# Antibody mutations at the surface of a translation elongation factor-like protein

The target, a translation elongation factor-like protein from a Marinimicrobia bacterium: MKEEEIGYVSNFMGNISVVIIEMTSGTLETGDTVHFKGRTTDFSETVSSMQIDHESVDKVKKNDSLGLKVKNKVRKRDKVYKVVD

The starting antibody Fv: VH: EVQLQESGPSLVKPSQTLSLTCSVTGDSISDDYWSWIRKFPGNKLEYMGYIFYTGSTFYHPSLKSRISITRDTSKNQHYLQLSSVTTEDTATYYCANGQLRYWGEGTLVTVSA VL: DIVLTQSPATLSVTPGDSVSLSCRASQSILVFLHWYQQKSHESPRLLIKYVDTLESGIPSRFSGSGSGTDFTLSINSVETEDFGMYFCQQSFSKPKTFGGGTKLEIK

This is the structural model for those sequences.
């Protein structure tokens, strides 16, 4: 399993289960698998929906800030990887 | 190094249509969505609207009857048209990318008879 | 429309002072609050996104805090290049709106 670091968690709104991801590299598309990794965080999820400024998007790139609904808790500064094979 | 530059007339008469062009270099306009913002005398900023990468638009409700935002991906430009202008539309007009990270230099447009 | 109220309107300080600028939203905007700087004859410059995430290239003397309706931009040890206008901006609800600004000026 190969992974590329694509960004980090800048915020998490636990009451609505939305993470804000800051993209630092690469791209992310609906259907990709992301791996969140930090001191207390280690899980993968398939990207089912992404939003930028309350618009649904199907692709994001370097320097975008996006909202993503997740099933598990994350913490600020957790790293985000994209599974690439 | 995305760069944006506004161009168009600096003086427009009341009841005419204000037309501005935003030229983008360093990135393709098809990879983002693009916004127009204006700053009135007295430092009040107003978000005017955007054109999304799909071609769909959002307009500020107060401008919806008068505003049009369009693009030409082959020229890497997007455009603002604001019809039926009055002196209250006098402002510095900025183009920006959708998340307002990259801004143009701004262009002052004065509406005066 | 969500109204953002910034205070004070003007803040006069000496270089080296530390300052806090306030932004209040008319309703909760969660963490969807961003800060911009605009110096004379320049375009707005993004400083901080999502309350407390520093934009790349912004000095660490800038920081942000808050959530919900009350937000603060802090500048630790103001430098001469920091004088100018500061705006908050929300992206929680369409249309995006800006605060009325705080002018940071030399005393």
């Amino acid at each position: 399993m190969k992974e590329e670091e694509i960004g980090y968690v800048s915020n998490f709104m636990g009451n609505i289960s939305v993470v804000i991801i800051e993209m630092t590299s690469g791209t992310l598309e609906t259907g990709d698998t992301v791996h969140f990794k930090g001191r207390t965080t280690d899980f993968s999820e398939t990207v089912s929906s992404m939003q930028i400024d309350h618009e649904s998007v199907d692709k994001v790139k370097k320097n975008d800030s996006l909202g993503l609904k997740v099933k598990n808790k994350v913490r600020k500064r957790d790293k985000v990887y994209k599974v690439v094979d | 190094e995305v760069q944006l530059q506004e161009s168009g007339p600096s003086l427009v008469k009341p009841s005419q249509t204000l037309s501005l062009t935003c030229s983008v270099t360093g990135d393709s306009i098809s990879d983002d969505y693009w916004s127009w913002i204006r700053k009135f005398p007295g430092n009040k900023l107003e978000y005017m609207g955007y054109i999304f990468y799909t071609g769909s638009t959002f307009y500020h409700p107060s401008l919806k009857s008068r505003i049009s935002i369009t693009r030409d991906t082959s020229k890497n430009q997007h455009y603002l048209q604001l019809s039926s202008v009055t002196t209250e539309d006098t402002a510095t007009y900025y183009c920006a990318n959708g998340q307002l990270r990259y801004w143009g230099e701004g262009t002052l447009v004065t509406v005066s008879a | 429309d969500i109204v953002l109220t910034q205070s004070p309107a003007t803040l006069s300080v000496t270089p080296g002072d530390s300052v806090s600028l306030s932004c209040r939203a008319s309703q909760s905007i969660l963490v969807f609050l961003h800060w911009y700087q605009q110096k004379s004859h320049e375009s707005p410059r993004l400083l901080i996104k999502y309350v407390d995430t520093l934009e790349s290239g912004i000095p660490s003397r800038f920081s942000g805090s808050g959530s919900g309706t009350d937000f603060t931009l802090s500048i630790n040890s103001v430098e001469t290049e920091d004088f100018g206008m500061y705006f908050c901006q929300q992206s929680f609800s369409k249309p995006k709106t800006f605060g009325g600004g705080t002018k940071l000026e030399i005393k």

The site covers target strands carrying Ser10, Asn11, Met13, Ile20, Glu22, Lys61 and Asn63 to Ser65, along with loop residues such as Ile52 to Glu55, Val57 and Lys76. Antibody residues are marked heavy or light and numbered sequentially along each chain. All structures and binding outcomes here are computed, and none has been measured in an assay.

Each candidate is built on the current lead, initially the starting antibody, and compared with it.

## The heavy loops and light CDR2

Is there any binding benefit from heavy Y53R + light K94Y?

Prediction: No benefit, no harm. Heavy Tyr53 packs on target Val57 and hydrogen-bonds to Asp58, whereas arginine reaches the Lys59 backbone and pairs with Asp64. Light position 94 trades a salt bridge with target Glu55 for packing on Asp53 and His54. Gains and losses may cancel, and the lead stays.

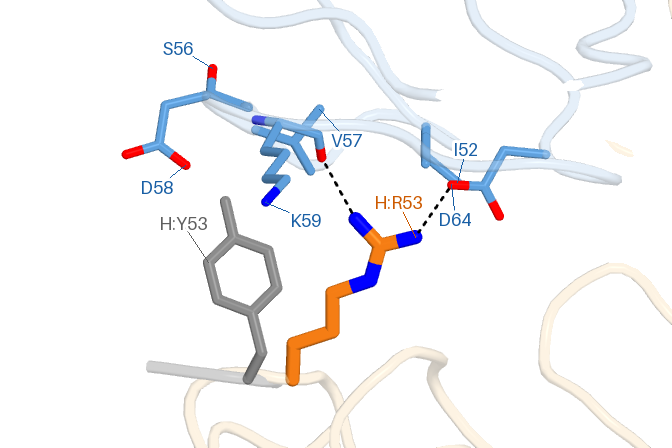
Heavy Y53R near target Val57, Asp58, Lys59 and Asp64, with the old side chain gray, the new one orange and target residues blue. These views use one predicted model apiece and draw its polar contacts as dashes; the discussion ignores those that don't recur across predictions.

Evaluate light Y50I: better binder, worse binder, or equivalent?

Prediction: Equivalent, so it is not adopted. Light Tyr50 rests on target Ile20 and Ser65, and isoleucine on Ile20 and Asn11. Nonpolar packing against Ile20 apparently does not require a ring.

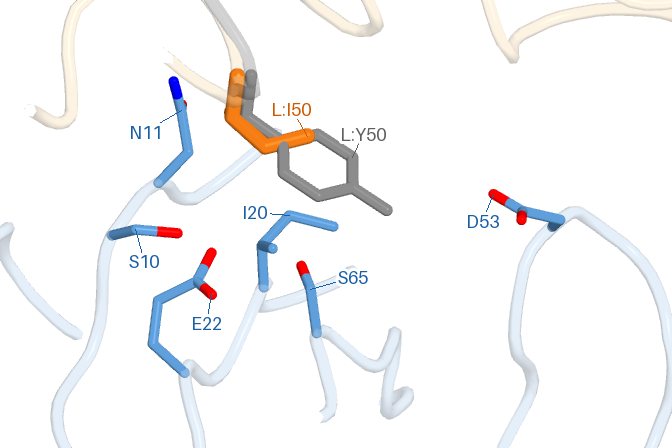
Light Y50I with target Asn11, Ile20 and Ser65.

Plainly, does heavy Q99N help or harm binding?

Prediction: It harms. Heavy Gln99, in CDR3, packs on target Ile52 and Ser65 and hydrogen-bonds to the Ser65 backbone. Asparagine keeps the amide but is one carbon shorter, and it bonds to the Asn63 backbone instead. Reach probably matters here.

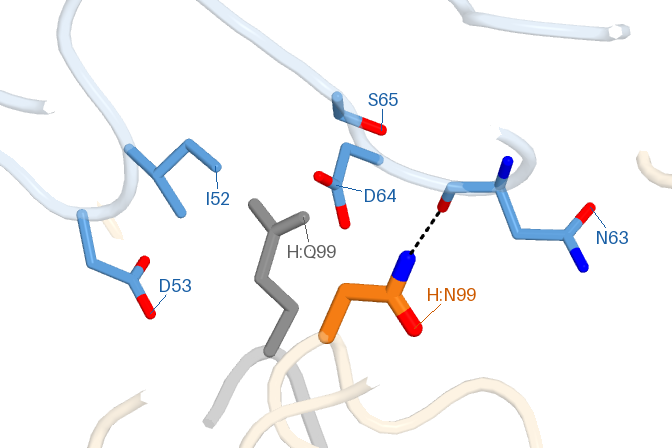
Heavy Q99N with target Ile52, Asn63 and Ser65.

Does binding gain anything from heavy Y53F + light L30F + light Y50R?

Prediction: No, the set is a liability. Without its hydroxyl, heavy Phe53 packs on target Ile52 and Val57 but cannot hydrogen-bond to Asp58. Light Phe30 only grazes target Met13, where leucine packs. Light Arg50 keeps the Ile20 contact, hydrogen-bonds to target Ser10, Asn11 and Ser65, and pairs with Glu22. These polar gains do not rescue the candidate, and no single mutation can be blamed.

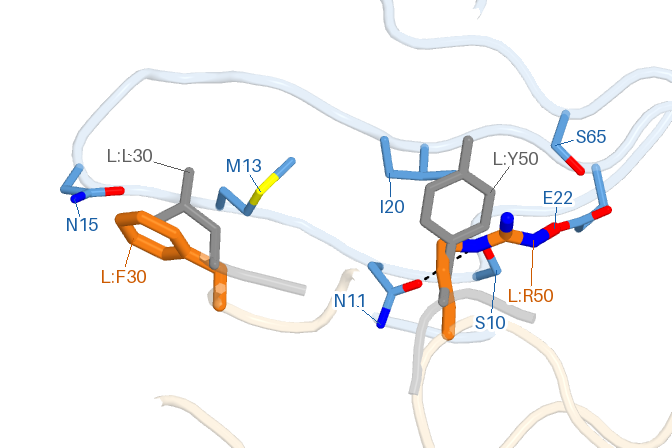
Light Y50R + light L30F with target Ser10, Asn11, Met13, Ile20 and Glu22.

## Across the light-chain face

Is light S91Y + light K94N a better, worse or equivalent binder?

Prediction: Worse. Light Tyr91, like the serine, merely brushes target Asp53 and His54. Light Asn94 gives up the salt bridge to target Glu55 and finds no steady partner. Unlike tyrosine at 94, it offers nothing in exchange, which may contribute to the decline.

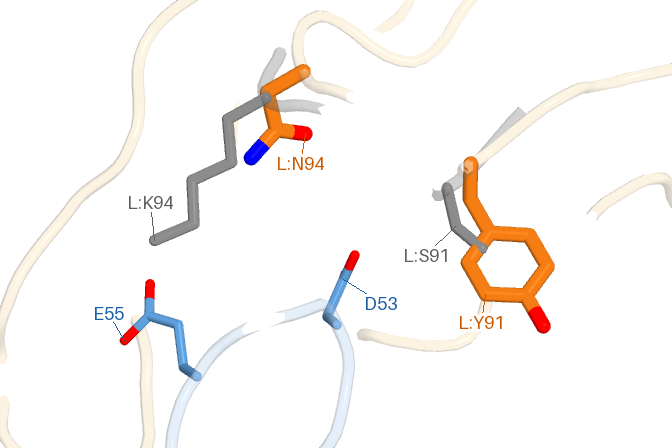
Light S91Y + light K94N with target Asp53 and Glu55.

Does light F32L + light Y50N + light S93T help or harm?

Prediction: It harms. Light Leu32 retains phenylalanine's packing on target Met13 and Ile20, and light position 93 remains marginal to target His54. Light Asn50 keeps Ile20 and trades Ser65 packing for hydrogen bonds to target Ser10, Asn11 and Glu22. Smaller side chains may cover the hydrophobic patch less well, though the contacts do not settle the cause.

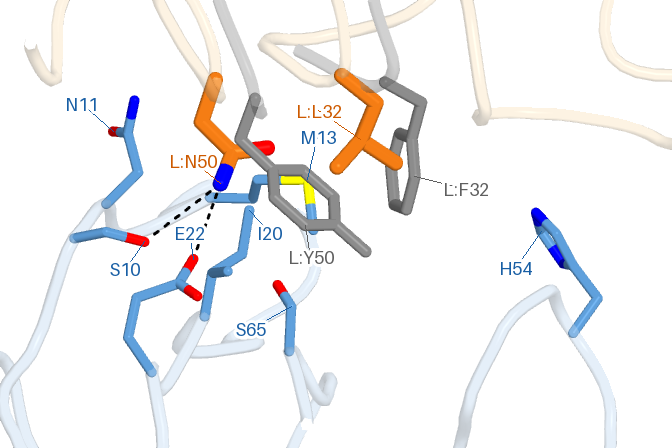
Light Y50N + light F32L with target Ser10, Asn11, Met13, Ile20 and Glu22.

Any benefit from heavy Y53T + light K49P + light Y50G?

Prediction: None. It is a severe liability, and the model cannot place the antibody reliably. The mutations remove the tyrosines that pack on target Val57 and Ile20, plus the framework lysine that pairs with Glu22. Adjacent proline and glycine could also distort the start of light CDR2.

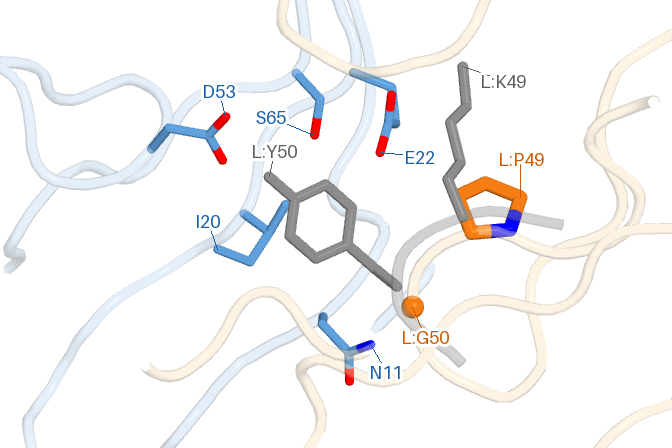
Light Y50G + light K49P with target Ile20, Glu22 and Ser65.

## Facing the target from Ile52 to Ser65

How does heavy D32T + heavy R101T compare: better, worse or equivalent?

Prediction: Equivalent, leaving the lead unchanged. Heavy Thr32 loses aspartate's salt bridge to target Lys61, but also removes a negative charge near target Asp64. Heavy Thr101 drops arginine's hydrogen bond and packing with target Asn63. Neighbors may compensate, as heavy Asp27 and Asp31 pair with Lys61 and heavy Tyr102 packs on Asn63.

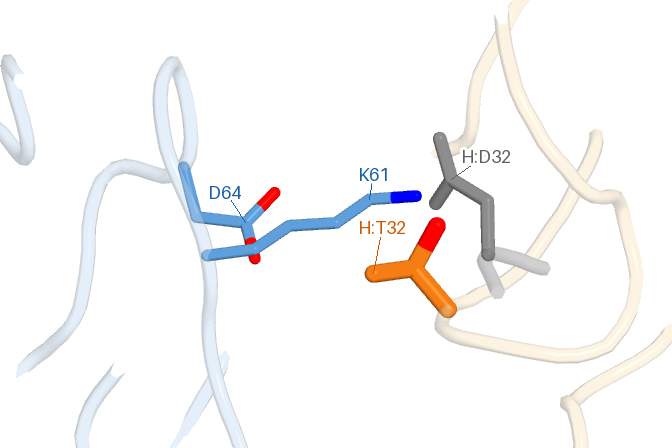
Heavy D32T with target Lys61 and Asp64.

Is heavy F52H + light K94Y a help or a harm?

Prediction: A harm. Heavy Phe52 packs on target Glu55 and Val57, while the more polar histidine only skims Val57. Light Tyr94 replaces the Glu55 salt bridge with packing on target Asp53 and Glu55. Since K94Y also appears in an equivalent candidate, suspicion falls on histidine, although it is not tested alone.

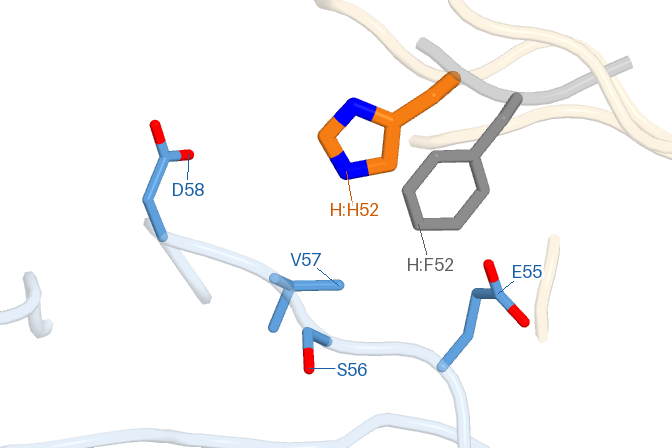
Heavy F52H with target Glu55 and Val57.

Does heavy Q99D bring any binding benefit?

Prediction: None. It is a liability. Aspartate loses glutamine's hold on target Ile52 and Ser65 and hardly meets Asn63. Its charge may be unwelcome near target Asp53 and Asp64, but neutral asparagine also does worse, so short length is the likelier shared cause.

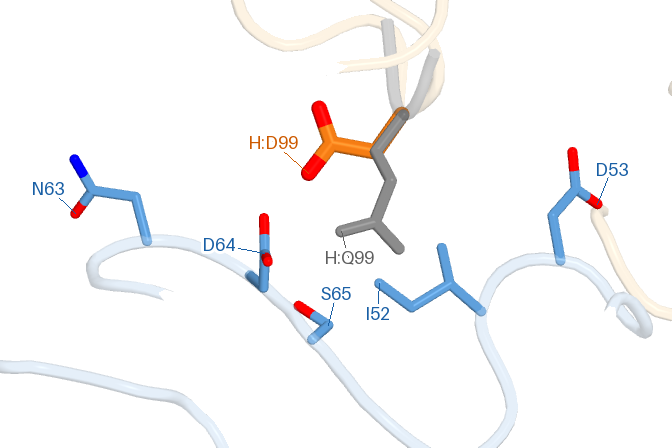
Heavy Q99D with target Ile52, Asp53, Asn63, Asp64 and Ser65.

## The rim and the Asp53 loop

Evaluate heavy D31Q + light D52S + light F92N: better, worse or equivalent?

Prediction: Better, and it becomes the current lead. Heavy Gln31 keeps packing on target Lys61 and adds a backbone hydrogen bond. Light Ser52 replaces a salt bridge to target Lys76 with a hydrogen bond, and light Asn92 preserves the backbone bond to target His54. Shedding negative charge might suit this acid-rich surface, but the credit belongs to the whole set.

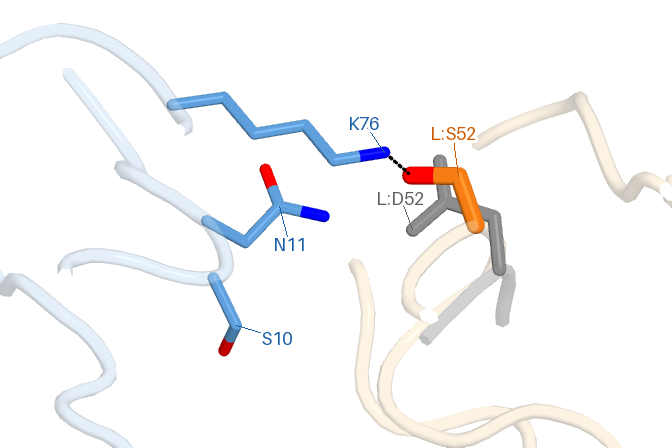
Light D52S with target Ser10, Asn11 and Lys76.

Plainly, does light F32Y help or harm?

Prediction: It helps, and is carried forward. The ring still packs on target Met13 and Ile20, and now also meets Asp53 and His54. Light Tyr50 and Ser91 gain hydrogen bonds to target Asp53, while heavy Tyr33 lets go of it. The added hydroxyl seems to suit this border between a hydrophobic patch and a polar loop.

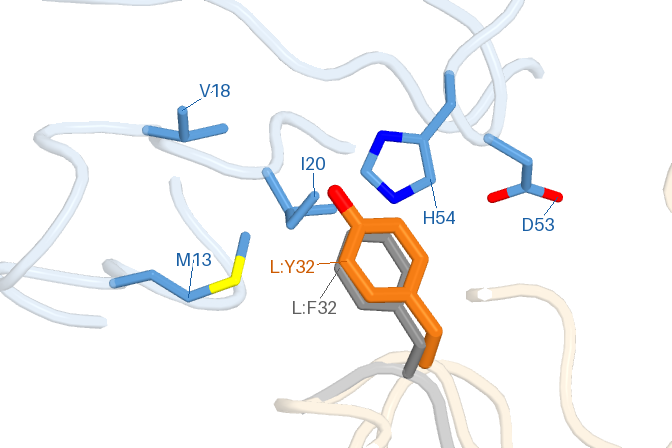
Light F32Y with target Met13, Ile20, Asp53 and His54.

Is anything gained from heavy F52L + light V51T?

Prediction: Yes, a benefit, and both mutations join the lead. Heavy Leu52 keeps packing on target Glu55 but leaves Val57, so losing that contact need not be costly. Light position 51 has no steady target contact before or after. The contacts do not explain the gain or show which mutation supplies it.

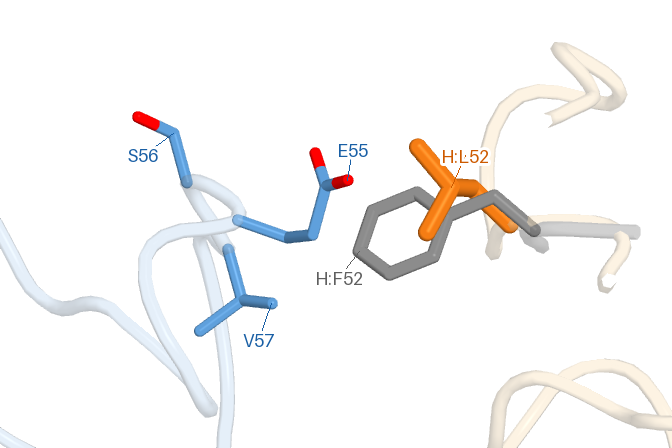
Heavy F52L with target Glu55 and Val57.

Is light Y32W + light T53S better, worse or equivalent?

Prediction: Far worse. Light Trp32 keeps target Met13, Ile20 and His54 but loses Asp53, which heavy Tyr33 and light Lys96 now engage. Light Ser53 largely gives up threonine's packing on target Ser10 and Glu22. The bulkier ring may fit poorly, the missing methyl may matter, or both.

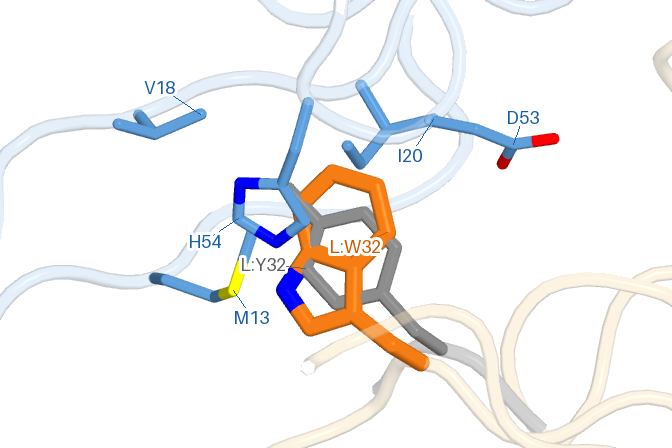
Light Y32W with target Met13, Ile20, Asp53 and His54.

Does heavy Y102K help or harm binding?

Prediction: Neither, really, and it is not kept. In the current lead, heavy Tyr102 only brushes target Asn63, and lysine makes no steady contact. Heavy Arg101 loses its bond to the Asn63 backbone, while heavy Tyr53 regains one to the target Asp58 backbone. Position 102 appears peripheral.

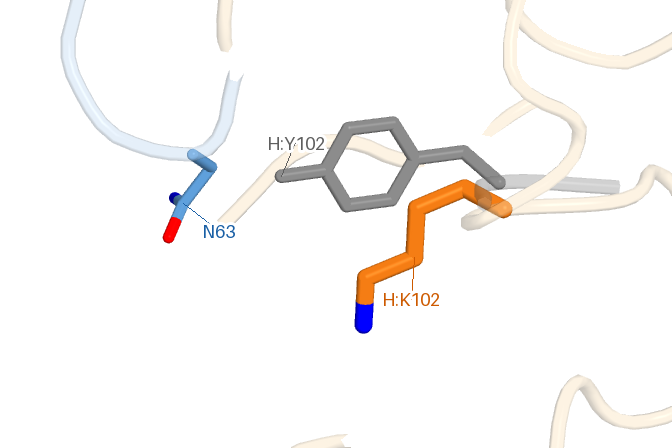
Heavy Y102K with target Asn63.

## The whole interface

The best design carries heavy D31Q + heavy F52L + light F32Y + light V51T + light D52S + light F92N. It is predicted to bind far better than the starting antibody, with a confidently modelled interface.

Its sequence: VH: EVQLQESGPSLVKPSQTLSLTCSVTGDSISQDYWSWIRKFPGNKLEYMGYILYTGSTFYHPSLKSRISITRDTSKNQHYLQLSSVTTEDTATYYCANGQLRYWGEGTLVTVSA VL: DIVLTQSPATLSVTPGDSVSLSCRASQSILVYLHWYQQKSHESPRLLIKYTSTLESGIPSRFSGSGSGTDFTLSINSVETEDFGMYFCQQSNSKPKTFGGGTKLEIK

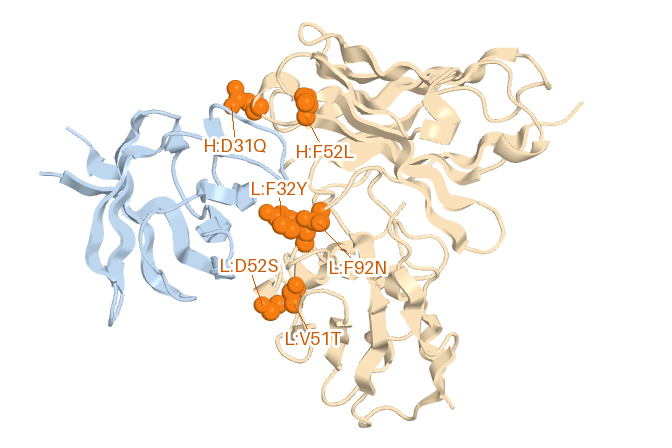
The final complex, with the target pale blue, the antibody pale orange and side chains that differ from the start as orange spheres.

What does this target want from a binder?

The predictions favor tyrosine at light 32, spanning target Met13, Ile20, Asp53 and His54, and glutamine at heavy 99, long enough to reach target Ile52 and Ser65. Light 50 suits a sizeable side chain that packs on target Ile20, either tyrosine or, in the starting background, isoleucine. Around this core, the best design keeps light Lys49 and Lys94 against target Glu22 and Glu55, and light Thr53 on Ser10 and Glu22. As combinations, the predictions also favor neutral polar residues at heavy 31, light 52 and light 92, and leucine at heavy 52 with threonine at light 51.

The clearest thing to avoid is shortening heavy 99. Tryptophan at light 32, histidine at heavy 52, proline and glycine at light 49 and 50, and arginine or asparagine at light 50 all deserve caution, though each appears only alongside other mutations. Extra polar contacts alone do not guarantee better predicted binding.